# Mutating a minibinder against a bacterial DUF488 protein

The target is a bacterial DUF488 domain-containing protein.

Target sequence: MIKAKRIYDEPEKKDGFRILVDRLWPRGLSKDRAQLDLWLREAAPSDALRKWFGHDPARWDEFKRRYFKELEDKTEAVESIVTKASQGSVTLLYGAKDVYYNNAVALRGFVEQRAENQYMEERGESHDAHRTFNDRAQTHRAHGRRVERRDARHTKKG

Starting binder: DSNGLKASLLAITIRLGKEAIANESDGARRREIRKIRLELLDAIKAKDFDRAERLAEERLRENSGQPQAAAFLEEFLEKMRELMA

Structure prediction before any mutation:
């Protein structure tokens, strides 16, 4: 299970693998008390995006949109979370006071969508094994083969 | 919370199924593992976790003599029950 939790809340055994997804270390918290398994700075929003957001709920939808674009370029970090979730519970930890409008909640949503996209790919591969004509149509479109992860404009439609 | 459980079980099922297929040398047994994996994935996607568990138990009984299929299903049930506890 993928969860989001304030790092200042008491660690629990049911938290499973505990990942800090903030760029900066939490003020007033020792490493021993955090009981952190991984500090994944690479998954945190950029400093500029964090400062622009300022935890303003009115900016939440735009924050998510911009943060998700950043995460599309951070495949290794995202896959690390998915891999841990395939092994047991994962808790994404954050320092923000707002339990609804924070980077860990947004990241959880992105990882959940990533897992759903993997299912769609597995489903499509099984169907496409019986219907290979789509693969033949793609030989004419050599550009943009693996490209949707970076930017929609890099798809075969350009 | 059920979205987090779905995502975890999707990831678990894909990973464990790929490992079982990679370790299985028999073509017919690999096809059976792929079929089982898709059945579980479809149930999990629908958030029908009771159906996913029931399917896994049924397939385990049917495949108890097939080492890779059985290992896949046993670990899936273990992880699923841990996450749901």
């Amino acid at each position: 299970m993928i969860k989001a939790k304030r790092i200042y809340d008491e660690p629990e055994k049911k938290d499973g693998f505990r990942i800090l997804v903030d760029r900066l270390w939490p003020r007033g918290l020792s490493k021993d008390r955090a009981q952190l398994d991984l500090w994944l700075r690479e998954a945190a929003p950029s400093d500029a995006l964090r400062k622009w957001f300022g935890h303003d709920p009115a900016r939440w939808d735009e924050f998510k949109r911009r943060y998700f674009k950043e995460l599309e370029d951070k495949t290794e970090a995202v896959e690390s979370i998915v891999t841990k979730a395939s092994q047991g519970s994962v808790t994404l930890l954050y320092g923000a006071k707002d339990v609804y409008y924070n980077n860990a909640v947004a990241l959880r949503g992105f990882v959940e969508q990533r897992a759903e996209n993997q299912y769609m790919e597995e489903r499509g591969e099984s169907h496409d094994a019986h219907r290979t004509f789509n693969d033949r149509a793609q030989t004419h479109r050599a550009h943009g083969r693996r490209v949707e992860r970076r930017d929609a404009r890099h798809t075969k439609k350009g | 919370d059920s979205n987090g459980l779905k995502a975890s079980l999707l990831a678990i099922t894909i990973r464990l199924g790929k490992e079982a297929i990679a370790n299985e040398s028999d073509g017919a047994r690999r096809r059976e593992i792929r079929k089982i994996r898709l059945e579980l994935l479809d149930a999990i996607k629908a958030k029908d976790f009771d159906r996913a568990e029931r399917l896994a138990e049924e397939r385990l009984r049917e495949n108890s003599g097939q080492p890779q299929a059985a290992a896949f299903l046993e670990e899936f049930l273990e992880k699923m029950r841990e996450l749901m506890a």

All structures and binding outcomes here are computed predictions, not measurements.

## Arg37→Lys

Q: Arg37, on the starting binder's second helix, forms a salt bridge with target Glu122. Does Arg37→Lys help or hurt?

A: It helps predicted binding greatly. Lysine keeps the positive charge and the salt bridge, so that contact doesn't explain the gain. This mutant becomes the parent, the design that further mutations build on.

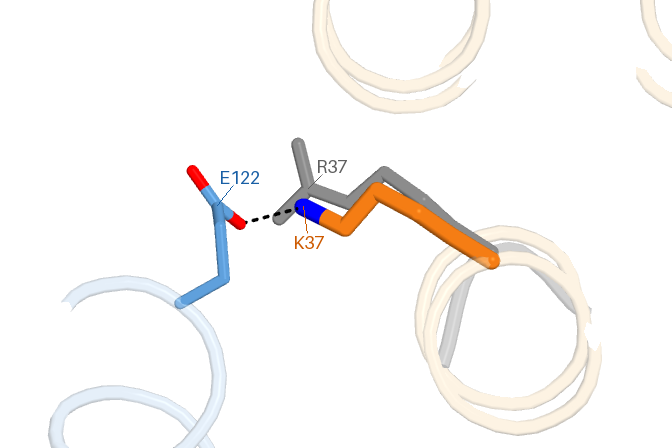
Arg37→Lys beside target Glu122, with the old side chain gray, the new one orange and target residues blue. Each close-up shows one of several predicted models, with close polar atoms joined by dashes; the text follows the consensus of the predictions, so the two can differ.

## Ile14→Arg

Q: Ile14, on the binder's first helix, rests against target Gln118 and Glu122. How's binding affected by Ile14→Arg?

A: Very negatively, the prediction says. The mutant cannot be placed reliably on the target. Despite the acidic Glu122 nearby, a long, charged side chain may fit poorly where compact isoleucine sits. The parent stays.

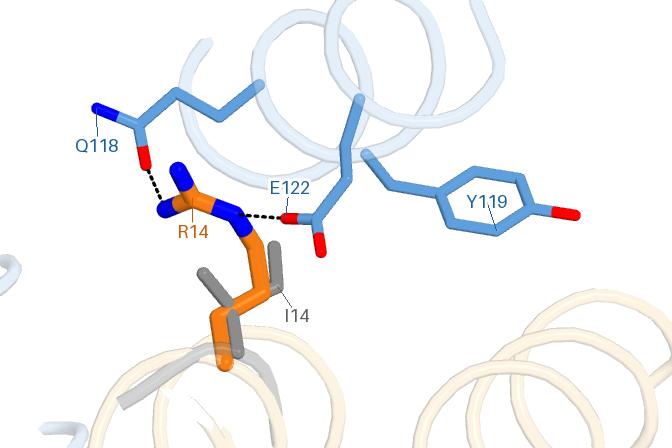
Ile14→Arg with target Gln118, Tyr119 and Glu122.

## Gly4→Ala and Leu5→Ile

Q: Early in the binder's first helix, Gly4 hydrogen-bonds through its backbone to target Glu112, and Leu5 grazes target Met1. How do Gly4→Ala and Leu5→Ile look for binding?

A: Poor; predicted binding deteriorates sharply. Ala4 lacks the hydrogen bond and only brushes target Met1, Ile2 and Glu112, while Ile5 still grazes Met1. The lost bond may matter, but neither mutation can be blamed alone. Both are dropped.

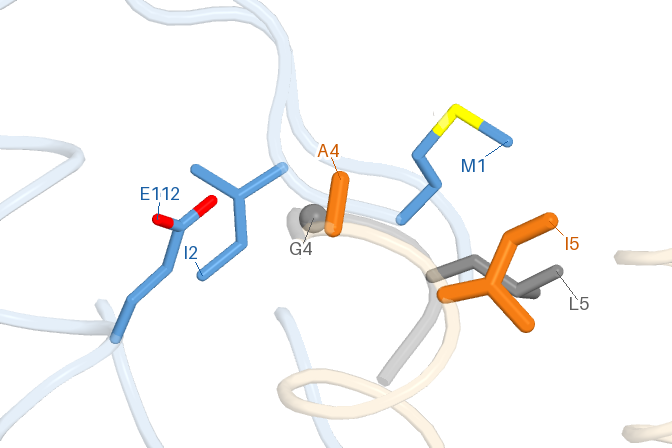
Gly4→Ala and Leu5→Ile with target Met1, Ile2 and Glu112.

## Ala7→Leu

Q: Binder Ala7, in the first helix, sits against target Glu112. Does the binder bind the target better with Ala7→Leu?

A: No, it is expected to bind far worse. Leucine reaches target Ile2, Val111 and Glu112, but binder Leu10 loses its contact with target Tyr119. The extra bulk probably wedges the helix away, and the parent keeps alanine.

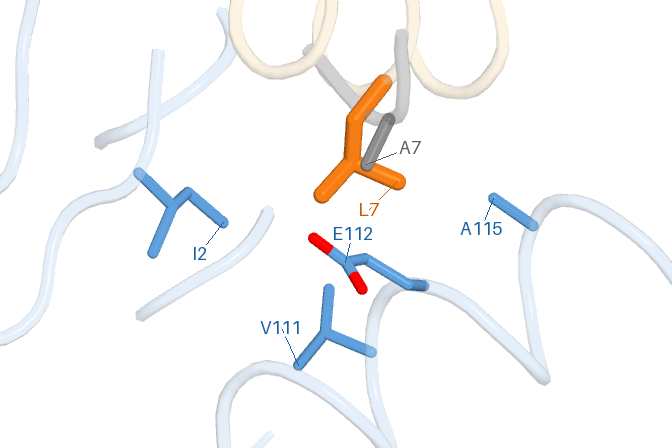
Ala7→Leu among target Ile2, Val111, Glu112 and Ala115.

## Ile12→Ala and Leu38→Arg

Q: The binder's first-helix Ile12 contacts target Ser86, and its second-helix Leu38 lies against target Glu122 and Ser126. Do Ile12→Ala and Leu38→Arg help or hurt?

A: They hurt modelled binding badly. Ala12 still meets Ser86, but Arg38 merely skims Ser126. Giving up two sizeable hydrophobic side chains plausibly weakens packing, though their separate effects are unknown. Neither mutation is kept.

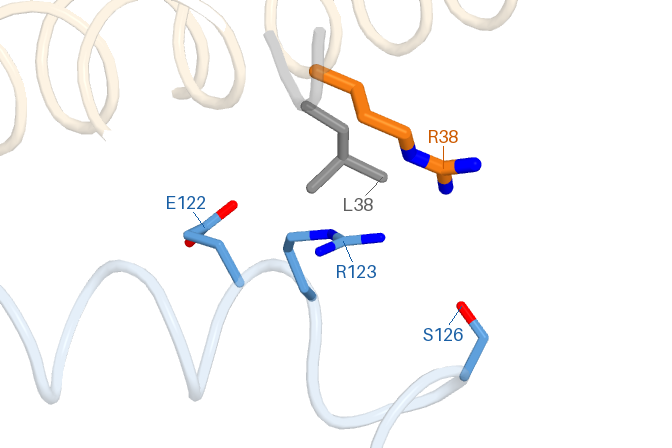
Leu38→Arg with target Glu122, Arg123 and Ser126.

## Ile14→Val and Leu41→Phe

Q: Binder Ile14 touches target Gln118 and Glu122, while binder Leu41, in the second helix, leans on target Tyr119 and Glu122. How's binding affected by Ile14→Val with Leu41→Phe?

A: Negatively, with a large predicted loss. No dependable bound arrangement emerges, so contacts can't explain it. Valine might leave a gap, or phenylalanine might crowd the target. The parent stands.

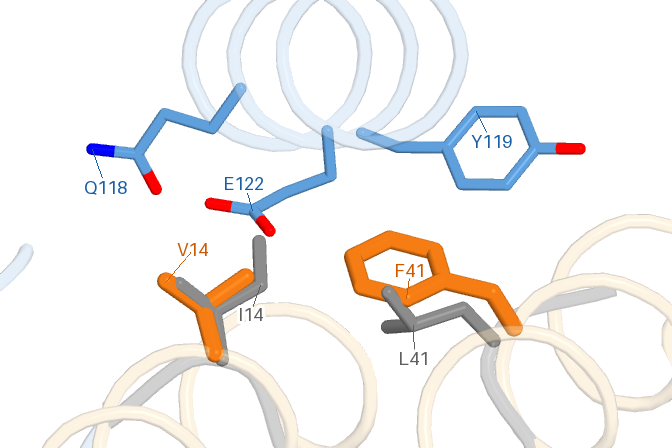
Ile14→Val and Leu41→Phe, laid onto the parent's pose, with target Gln118, Tyr119 and Glu122.

## Gly4→Ser

Q: Binder Gly4 has no side chain and bonds to target Glu112 through its backbone. How does Gly4→Ser look for binding?

A: Promising: predicted binding improves. Ser4 hydrogen-bonds to the backbone of target Ile2 instead. A small hydroxyl, which glycine and alanine both lack, likely suits the backbone groups of this target strand. This mutant is the new parent.

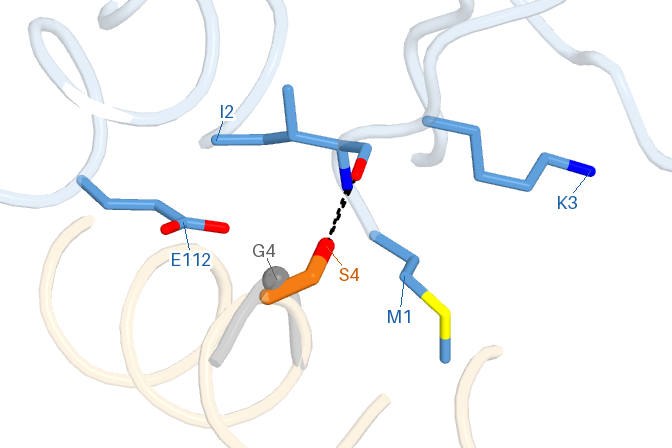
Gly4→Ser with target Met1, Ile2, Lys3 and Glu112.

## Ala11→Phe and Lys37→Met

Q: Binder Ala11, in the first helix, touches target Ser86, and binder Lys37 pairs with target Glu122. Does the binder bind better with Ala11→Phe and Lys37→Met?

A: Yes, it is predicted to. Phe11 nestles among target Ile2, Val82, Ala85, Ser86, Val111, Arg114, Ala115 and Gln118. Met37 hardly reaches Glu122, but binder Arg34 takes over the salt bridge. Binder Ser8 gains a hydrogen bond to target Ile2's backbone, and binder Leu10 now meets target Ala115.

Filling a largely hydrophobic pocket is a plausible reason, although the two mutations arrive together. Both enter the parent.

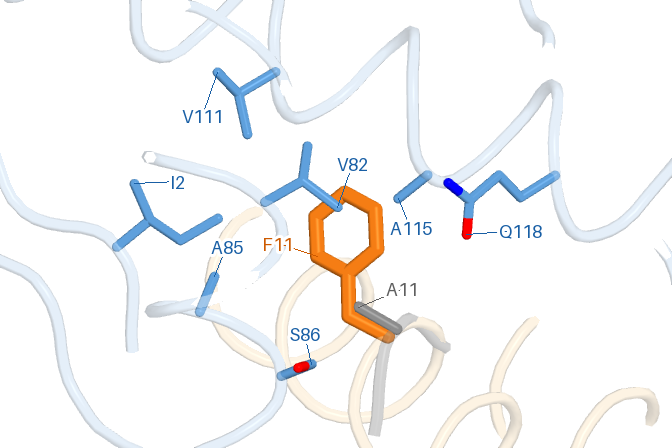
Ala11→Phe among target Ile2, Val82, Ala85, Ser86, Val111, Ala115 and Gln118.

## Lys45→Ala

Q: Lys45, in the binder's second helix, lies along target Glu116 and Tyr119, forming a salt bridge with the glutamate. Does Lys45→Ala help or hurt?

A: Neither, as computed. Ala45 keeps the Tyr119 contact, while the salt bridge and binder Ser8's bond to target Ile2 disappear. The bridge may be worth little because water competes for the charges. The parent retains lysine.

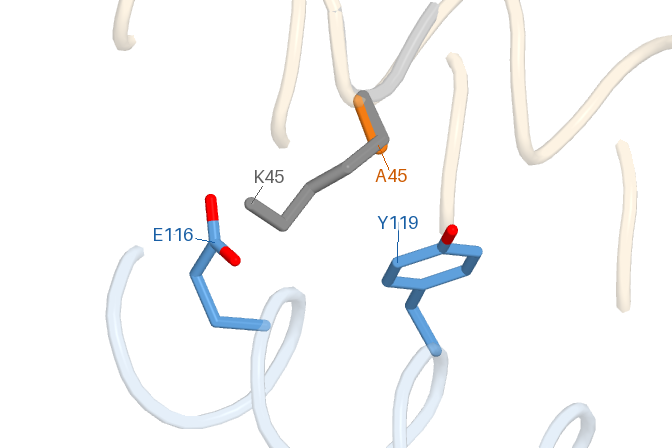
Lys45→Ala with target Glu116 and Tyr119.

## Ile12→Val

Q: Binder Ile12 rests on target Ser86. How's binding affected by Ile12→Val?

A: It isn't, really, in the prediction. Valine is one carbon smaller and still meets Ser86, so that carbon seems dispensable. The parent is unchanged.

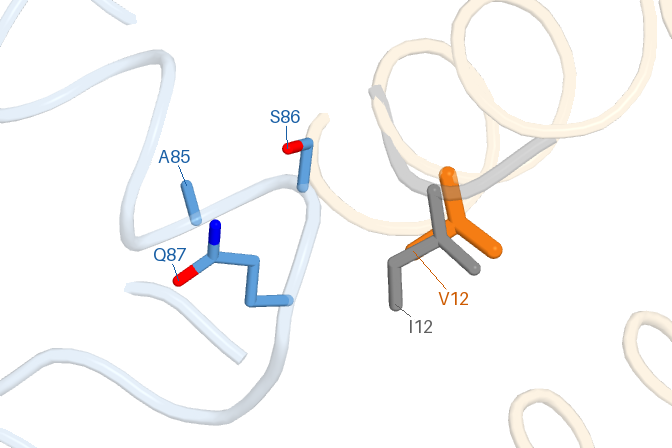
Ile12→Val with target Ala85, Ser86 and Gln87.

## Phe11→Val

Q: Binder Phe11 occupies the pocket around target Val82, Val111 and Ala115. How does Phe11→Val look for binding?

A: Poor; modelled binding falls steeply. Valine only brushes target Val82, Ala85, Ser86, Val111 and Ala115, and binder Leu41 loses its packing against target Glu122. Valine is probably too short for the pocket, and its branching next to the backbone suits helices poorly. Phenylalanine stays.

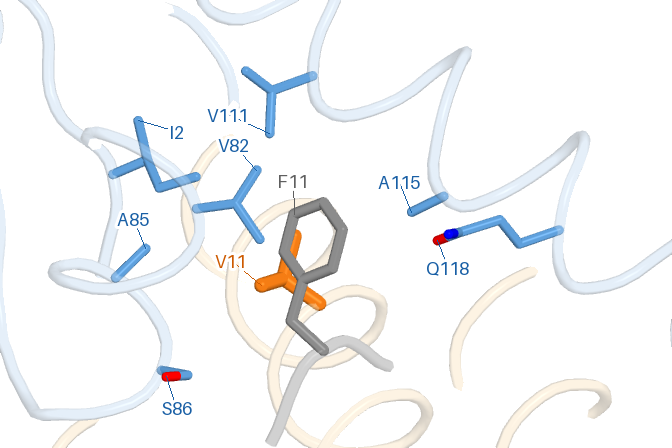
Phe11→Val among target Ile2, Val82, Ala85, Ser86, Val111, Ala115 and Gln118.

## Ile12→Ser and Lys18→Leu

Q: On the binder's first helix, Ile12 contacts target Ser86 and Lys18 forms a salt bridge with target Glu122. Does the binder bind better with Ile12→Ser and Lys18→Leu?

A: No, predicted binding is much worse. The mutant's placement is too uncertain to show contacts. Leucine cannot form the salt bridge and serine offers little hydrophobic surface, so either or both could be responsible. Neither is carried forward.

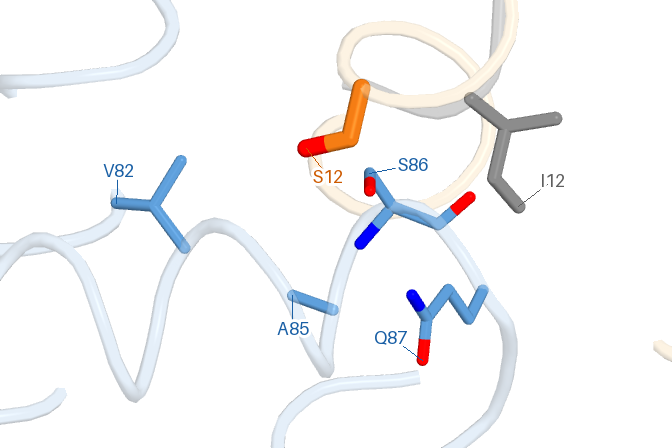
Ile12→Ser, laid onto the parent's pose, with target Val82, Ala85, Ser86 and Gln87.

## Lys6→Ala and Ala28→Glu

Q: The binder's first-helix Lys6 forms a salt bridge with target Glu116, while its second-helix Ala28 has no lasting target contact. Do Lys6→Ala and Ala28→Glu help or hurt?

A: Neither; expected binding is about the same. The new residues make no consistent contact with the target, suggesting that this bridge to Glu116 can also be spared. The parent remains as it is.

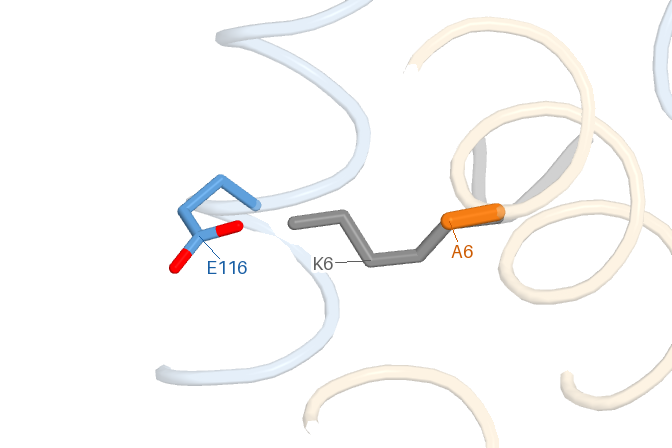
Lys6→Ala beside target Glu116.

## Asp42→Pro

Q: Asp42, in the binder's second helix, hydrogen-bonds to target Tyr119 and forms a salt bridge with target Arg123. How's binding affected by Asp42→Pro?

A: Negatively, as modelled. Proline loses both interactions and just grazes Tyr119. Farther away, binder Ser8 and Phe11 lose their contacts with target Ile2. Lacking a backbone NH, proline may also distort the helix and shift the binder. Aspartate stays.

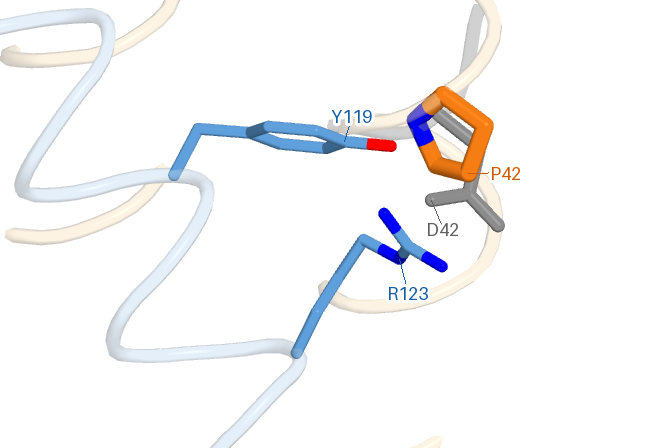
Asp42→Pro with target Tyr119 and Arg123.

## Phe11→Leu

Q: Binder Phe11 spans its pocket, from target Ile2 and Val82 to Ala115 and Gln118. How does Phe11→Leu look for binding?

A: Unremarkable, with predicted binding essentially unchanged. Leucine sits against target Val82, Ser86 and Ala115, and binder Met37 settles against target Glu122. Leucine reaches farther than valine and favors helices, which apparently suffices without an aromatic ring. The parent keeps phenylalanine.

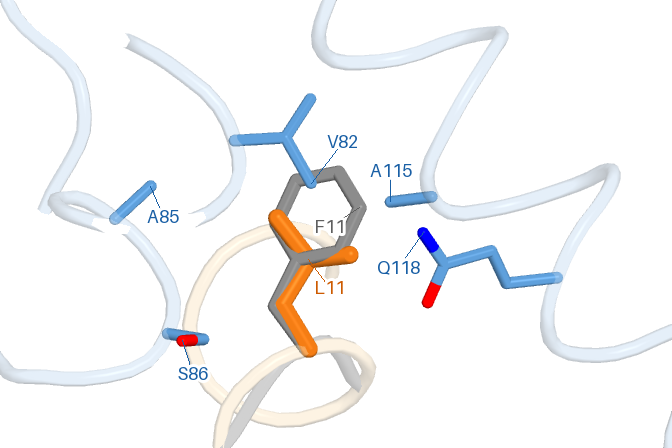
Phe11→Leu, with the parent laid onto the mutant's pose, among target Val82, Ala85, Ser86, Ala115 and Gln118.

## The final design

The best design carries Gly4→Ser, Ala11→Phe and Arg37→Met, the last by way of lysine. It is predicted to bind far better than the starting binder, and its interface is modelled with confidence.

Final binder: DSNSLKASLLFITIRLGKEAIANESDGARRREIRKIMLELLDAIKAKDFDRAERLAEERLRENSGQPQAAAFLEEFLEKMRELMA

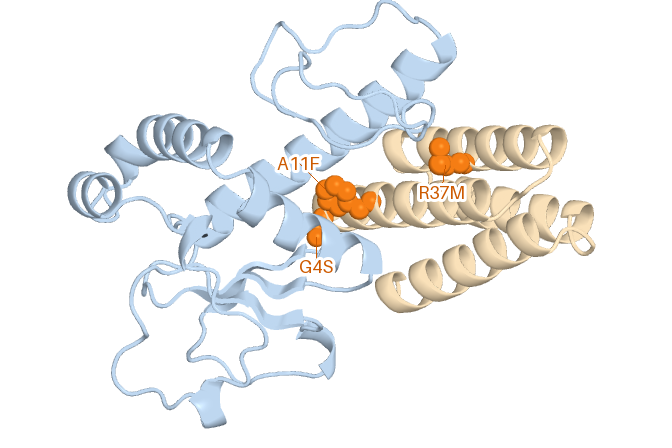
The final complex, with the target pale blue, the binder pale orange and side chains that differ from the start as orange spheres.

## What this target wants from a binder

The predictions favor a large hydrophobic side chain at binder position 11, reaching toward target Val82, Ser86 and Ala115. Phenylalanine and leucine both serve, while valine does much worse. Earlier in that helix they favor small residues: serine at 4, bonding to the backbone of target Ile2, and alanine over leucine at 7.

Along the target helix bearing Tyr119 and Glu122, the favored designs keep hydrophobic binder residues Leu10, Ile14, Leu38 and Leu41. Binder Asp42 engages target Tyr119 and Arg123. In the final model, binder Lys18 and Arg34 supply positive charge to target Glu122, though neither is tested alone. Either salt bridge to target Glu116 appears expendable with the other lysine in place, and binder position 12 accepts isoleucine or valine.

The predictions argue against arginine at binder position 14 and proline at 42. They also disfavor Ala4 with Ile5, Ala12 with Arg38, Val14 with Phe41, and Ser12 with Leu18, without showing which member of each pair is responsible.